Fitting a nanobody to a helical surface on a Streptomyces monooxygenase

A helical surface is an awkward thing to bind. Most of its backbone hydrogen-bonding groups are already paired, so a binder has to work largely with the side chains, covering the greasy ones without stranding the polar ones away from water. Here the surface belongs to an antibiotic biosynthesis monooxygenase family protein from Streptomyces, and the binder is a nanobody (VHH).

Target sequence: MTDDGITLIDAWEVPEDRIDESLARWRERVGLIHTAPGFRDARLHRGLHPESRLGLVNVAHWDSVEARDEALAHPAFTASAATAAGYATVHGGWYQVAAAFRTERIDAKVDDASIRSPLGIVPLQPFGTYTGSSKRW

Starting nanobody: QVQLQESGGGLVQAGGSLRLSCAASGIIISVNILAWYRQTPGKQRERIAIITTAGDTSYVDSVKGRFTISRDDAKNTMYLQMNSLIPEDTAVYYCNLVDLQTEEMRPFWGRGTQVTVSS

All structures and effects of swaps below are inferred from computational predictions, and none is measured. Numbering runs sequentially along each chain, with no antibody scheme. Each mutant is compared with the parent sequence, meaning the best design up to that point.

Ile50Lys, in CDR2, ranks worse than the starting nanobody. It trades a branched hydrocarbon for a flexible, charged side chain, but neither version is placed reliably on the target, so contacts cannot explain the result.

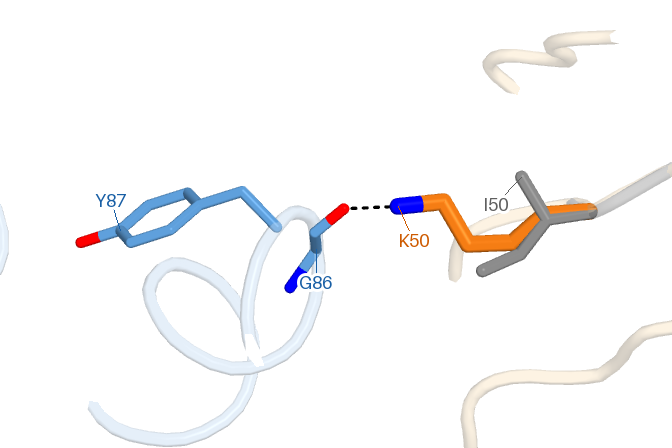
Ile50Lys near target Gly86 and Tyr87, with the old binder laid onto the new pose, the old side chain gray, the new one orange and target residues blue. Only one of the repeated predictions is pictured each time, with dashes for its possible hydrogen bonds; the discussion ignores those that don't recur across predictions.

Leu100Ser/Glu104Met, in CDR3, ranks lower. One swap removes a hydrophobic side chain and the other adds one in place of a charge. The binding mode remains uncertain, and their effects cannot be separated.

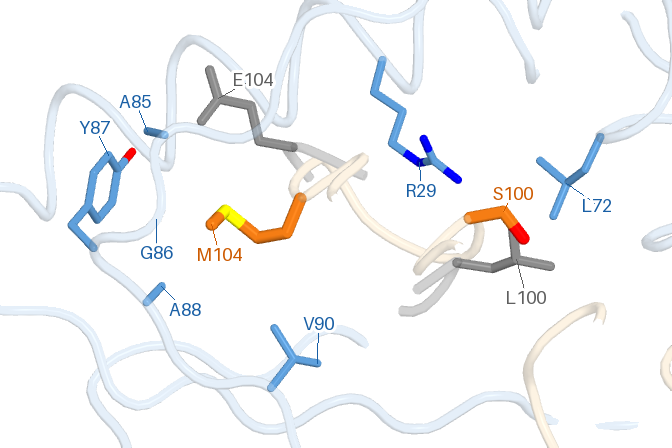
Leu100Ser/Glu104Met with target residues including Arg29, Leu72 and Tyr87, the old binder overlaid on the new pose.

Thr53Tyr/Val98Thr is predicted to bind worse. It puts an aromatic ring in CDR2 and a hydroxyl in place of a methyl in CDR3, again with no trustworthy geometry to interpret.

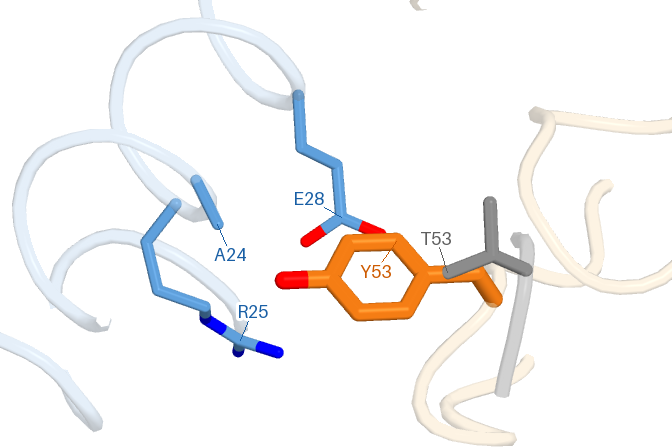
Thr53Tyr with target Ala24, Arg25 and Glu28.

Pro107Asp, in CDR3, is expected to enhance affinity greatly. The nanobody now settles into a definite pose, with Asp107 lying against target His34 and hydrogen bonding to it. A carboxylate is a natural acceptor for an imidazole NH, and removing proline may also let the loop take a more suitable shape. This mutant becomes the parent sequence.

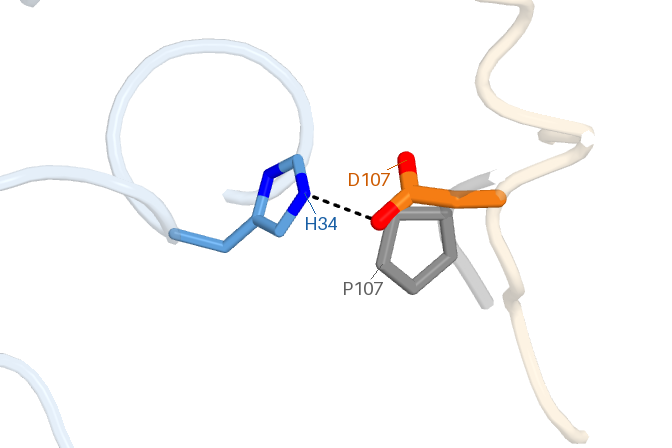
Pro107Asp beside target His34.

With Val98Ala, the modelled interaction gets weaker. Valine rests against target His34, whereas alanine only grazes that residue and Gly31, probably because it is too short to fill the space. Binder Tyr37 gains packing and a hydrogen bond with target Thr35, but these do not compensate.

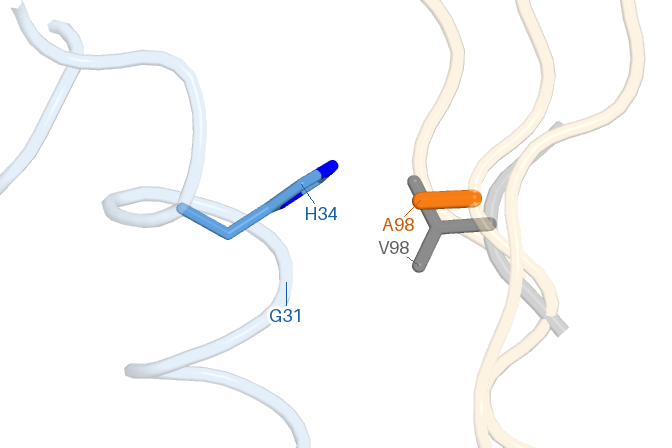
Val98Ala with target Gly31 and His34.

Ile50Tyr/Val98Phe ranks higher and is carried forward. Tyr50 keeps the contact that isoleucine makes with target Leu32, while Phe98 extends beyond target His34 to cover Val30 and Gly31. Glycine leaves a flat spot on a helix, which plausibly suits a ring. Binder Leu100 and Met105 also gain packing against target Arg27 and Trp26, respectively. This comparison alone cannot divide the credit between the swaps.

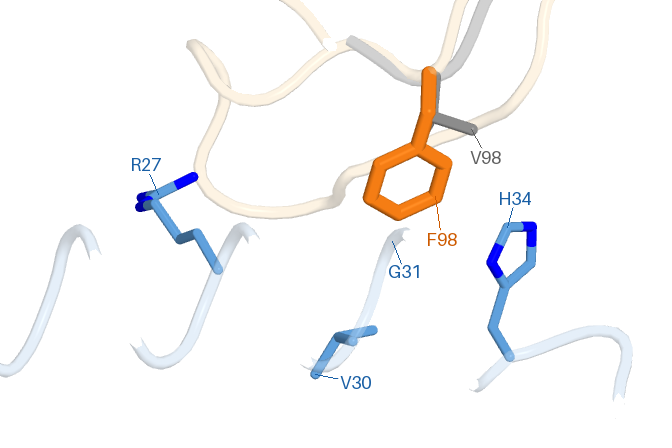
Val98Phe with target Arg27, Val30, Gly31 and His34.

Thr52Leu leaves predicted affinity essentially unchanged. Threonine at this CDR2 position just brushes target Glu28, and leucine reaches target Leu32. That residue already has binder partners, so another may add little. The parent sequence keeps Thr52.

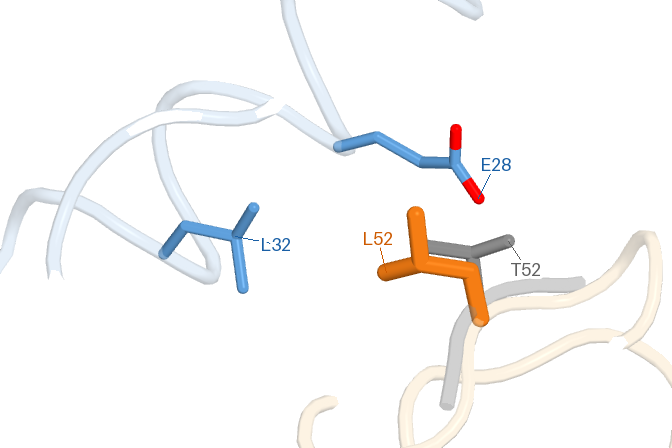
Thr52Leu with target Glu28 and Leu32.

Glu103Val, in CDR3, is predicted to bind better and joins the parent sequence. Both side chains only skim target Arg27, so the local contacts do not explain the gain. Elsewhere, binder Tyr50 now lies against target Ala76 and hydrogen bonds to its backbone, which suggests an indirect effect on how the nanobody sits.

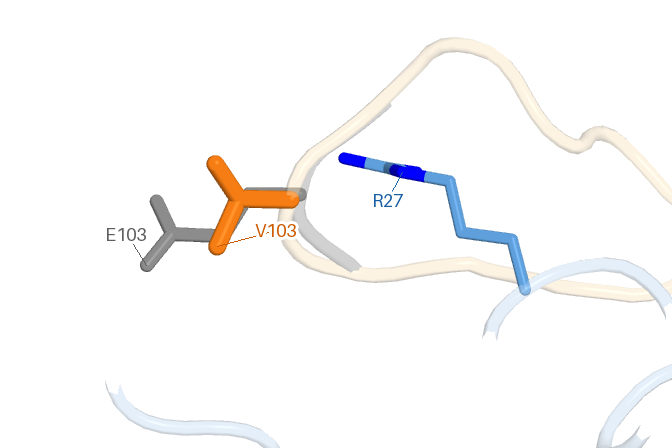
Glu103Val beside target Arg27.

Tyr50Lys is expected to reduce affinity sharply. Lysine still touches target Leu32 but loses both interactions with Ala76, and binder Ile33 and Arg47 lose their packing against Leu32. A flexible, charged chain seems a poor substitute for a ring in this hydrophobic cluster.

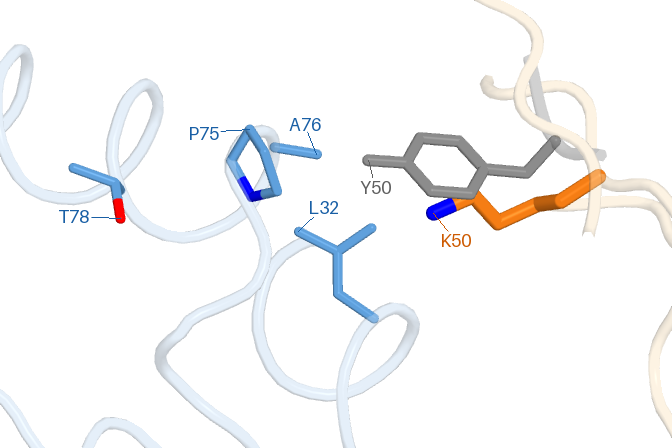
Tyr50Lys with target Leu32, Pro75, Ala76 and Thr78.

Phe98His ranks far lower. Phenylalanine spans target Val30, Gly31 and His34, but with histidine the nanobody can no longer be placed with confidence. A smaller, more polar ring apparently does not serve, so hydrophobic surface probably matters more here than aromaticity alone.

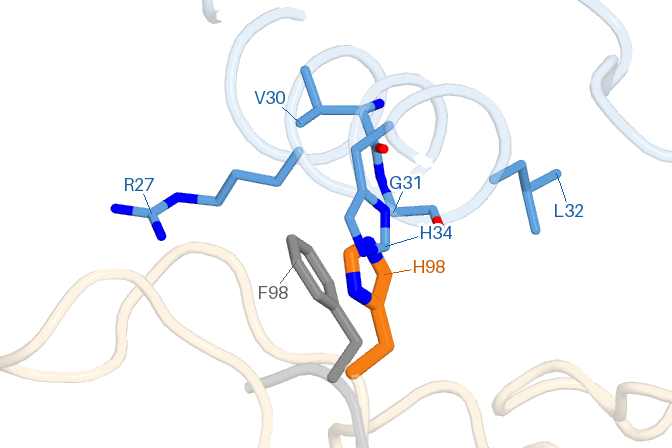
Phe98His laid onto the earlier design's pose, with target Arg27, Val30, Gly31, Leu32 and His34.

Tyr50Ile weakens the modelled interaction. Restoring the original residue preserves contact with target Leu32 but gives up the packing and hydrogen bond at Ala76, and binder Ile33 slips off Leu32. This isolates one half of the earlier double swap: in the present background tyrosine contributes in its own right, probably through its reach and its hydroxyl.

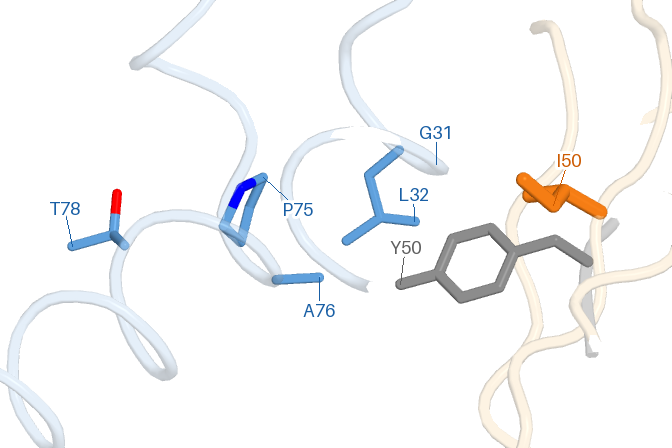
Tyr50Ile with target Gly31, Leu32, Pro75, Ala76 and Thr78.

Tyr50Pro/Asp107Gly is predicted to bind much worse. Proline hardly reaches target Leu32 and loses Ala76, while glycine gives up the hold on target His34. Binder Arg47 also loses its packing against target Leu32 and its hydrogen bonds to the Gly31 and Ala76 backbones. New contacts from binder Tyr37 and Trp109 to target Thr35 do not rescue it. Two interface positions change together, so neither takes all the blame.

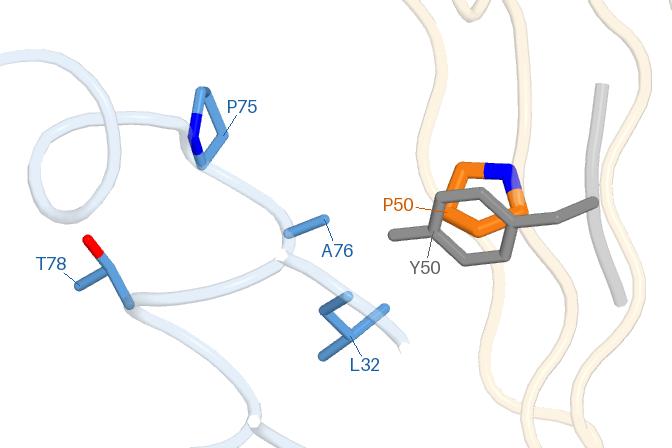
Tyr50Pro with target Leu32, Pro75, Ala76 and Thr78.

Ile33Pro/Gln101Glu ranks worse. Ile33, in CDR1, covers target Glu28, Gly31 and Leu32, whereas proline makes no lasting contact. Binder position 101 stays at the fringe of target Arg27. The pose shifts, bringing binder Tyr37 to target Thr35 and binder Tyr50 to target Gly31, while binder Arg47 and Tyr50 let go of target Ala76. The contacts point to proline as the likelier cause, though it is not tested alone.

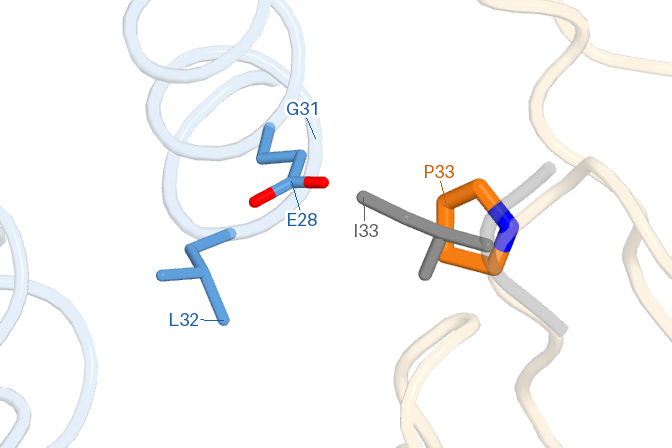
Ile33Pro with target Glu28, Gly31 and Leu32.

Gln101Arg, in CDR3, is expected to reduce affinity. Either residue makes only glancing contact with target Arg27. Repulsion between the arginines is possible, but no change in contacts accounts for the drop.

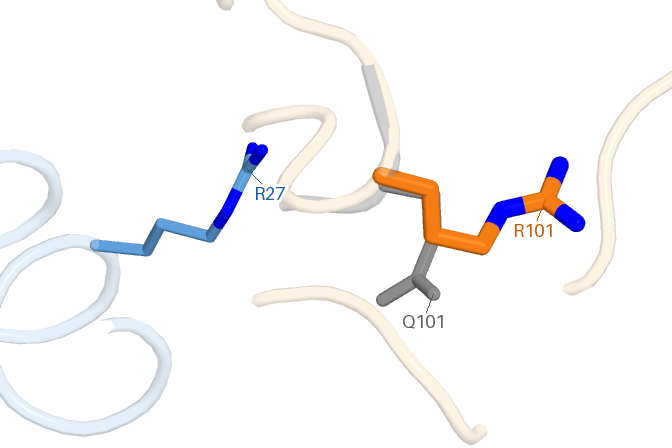
Gln101Arg beside target Arg27.

With Ser58Gly/Leu100Asn, the modelled interaction gets much weaker. Position 58, in CDR2, loses a faint contact with target Ala76, while Asn100 retains leucine's packing and backbone hydrogen bond with target Arg27. Binder Ile33 loses target Leu32, and binder Tyr50 loses its hydrogen bond to target Ala76. A looser CDR2, a more polar position 100, or both could be responsible.

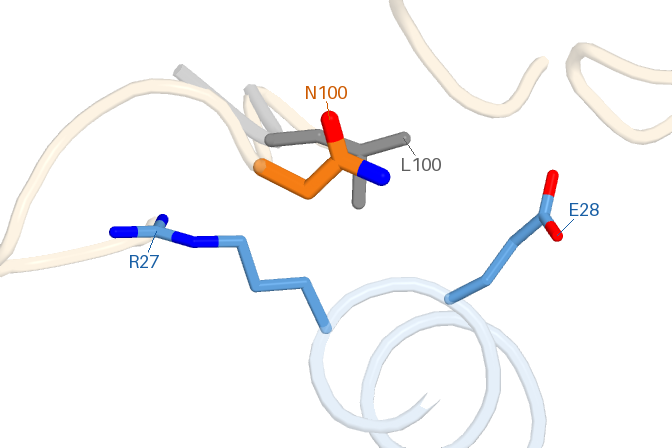
Leu100Asn with target Arg27 and Glu28.

Leu100Gly ranks far worse. The backbone hydrogen bond to target Arg27 survives, but the packing disappears, as do the bonds from binder Arg47 and Tyr50 to the target backbone at Gly31 and Ala76, respectively. Leucine probably rests on the hydrocarbon stretch of the arginine and steadies the wider interface, while glycine may also loosen the loop.

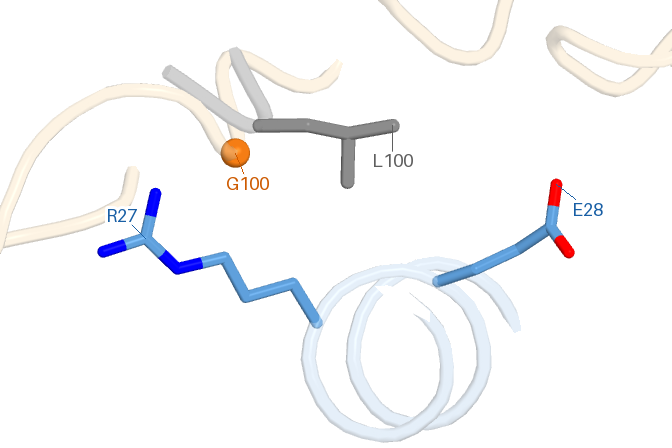
Leu100Gly with target Arg27 and Glu28.

The best design overall carries Ile50Tyr/Val98Phe/Glu103Val/Pro107Asp. It ranks far higher than the start and has a confidently predicted interface.

Final nanobody: QVQLQESGGGLVQAGGSLRLSCAASGIIISVNILAWYRQTPGKQRERIAYITTAGDTSYVDSVKGRFTISRDDAKNTMYLQMNSLIPEDTAVYYCNLFDLQTVEMRDFWGRGTQVTVSS

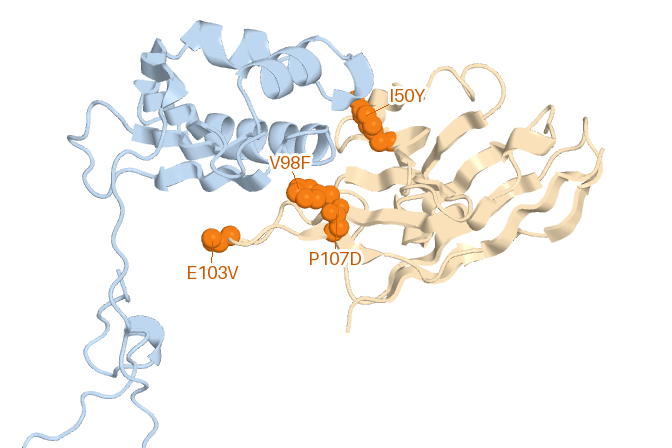
The whole final complex, with the target pale blue, the binder pale orange and side chains that differ from the start as orange spheres.

For this target, the predictions favor hydrophobic cover along the helix from Trp26 to His34, supported by well-placed hydrogen bonds. On the binder, that means aspartate at 107 for target His34, a large nonpolar ring at 98 over target Val30 and Gly31, leucine at 100 against target Arg27, and tyrosine at 50 bridging target Leu32 and Ala76. Valine is preferred to glutamate at 103, apparently indirectly. Binder Ile33 and Met105 add packing, while framework Arg47, Thr53 and the Thr102 backbone supply hydrogen bonds, though none of these is probed by a single swap.

The predictions disfavor a small or polar residue at 98, lysine or isoleucine at 50, glycine at 100 and arginine at 101, as well as the double swaps that put proline at 33 or 50. Extra contacts with target Thr35 do not make up for losses at the central positions.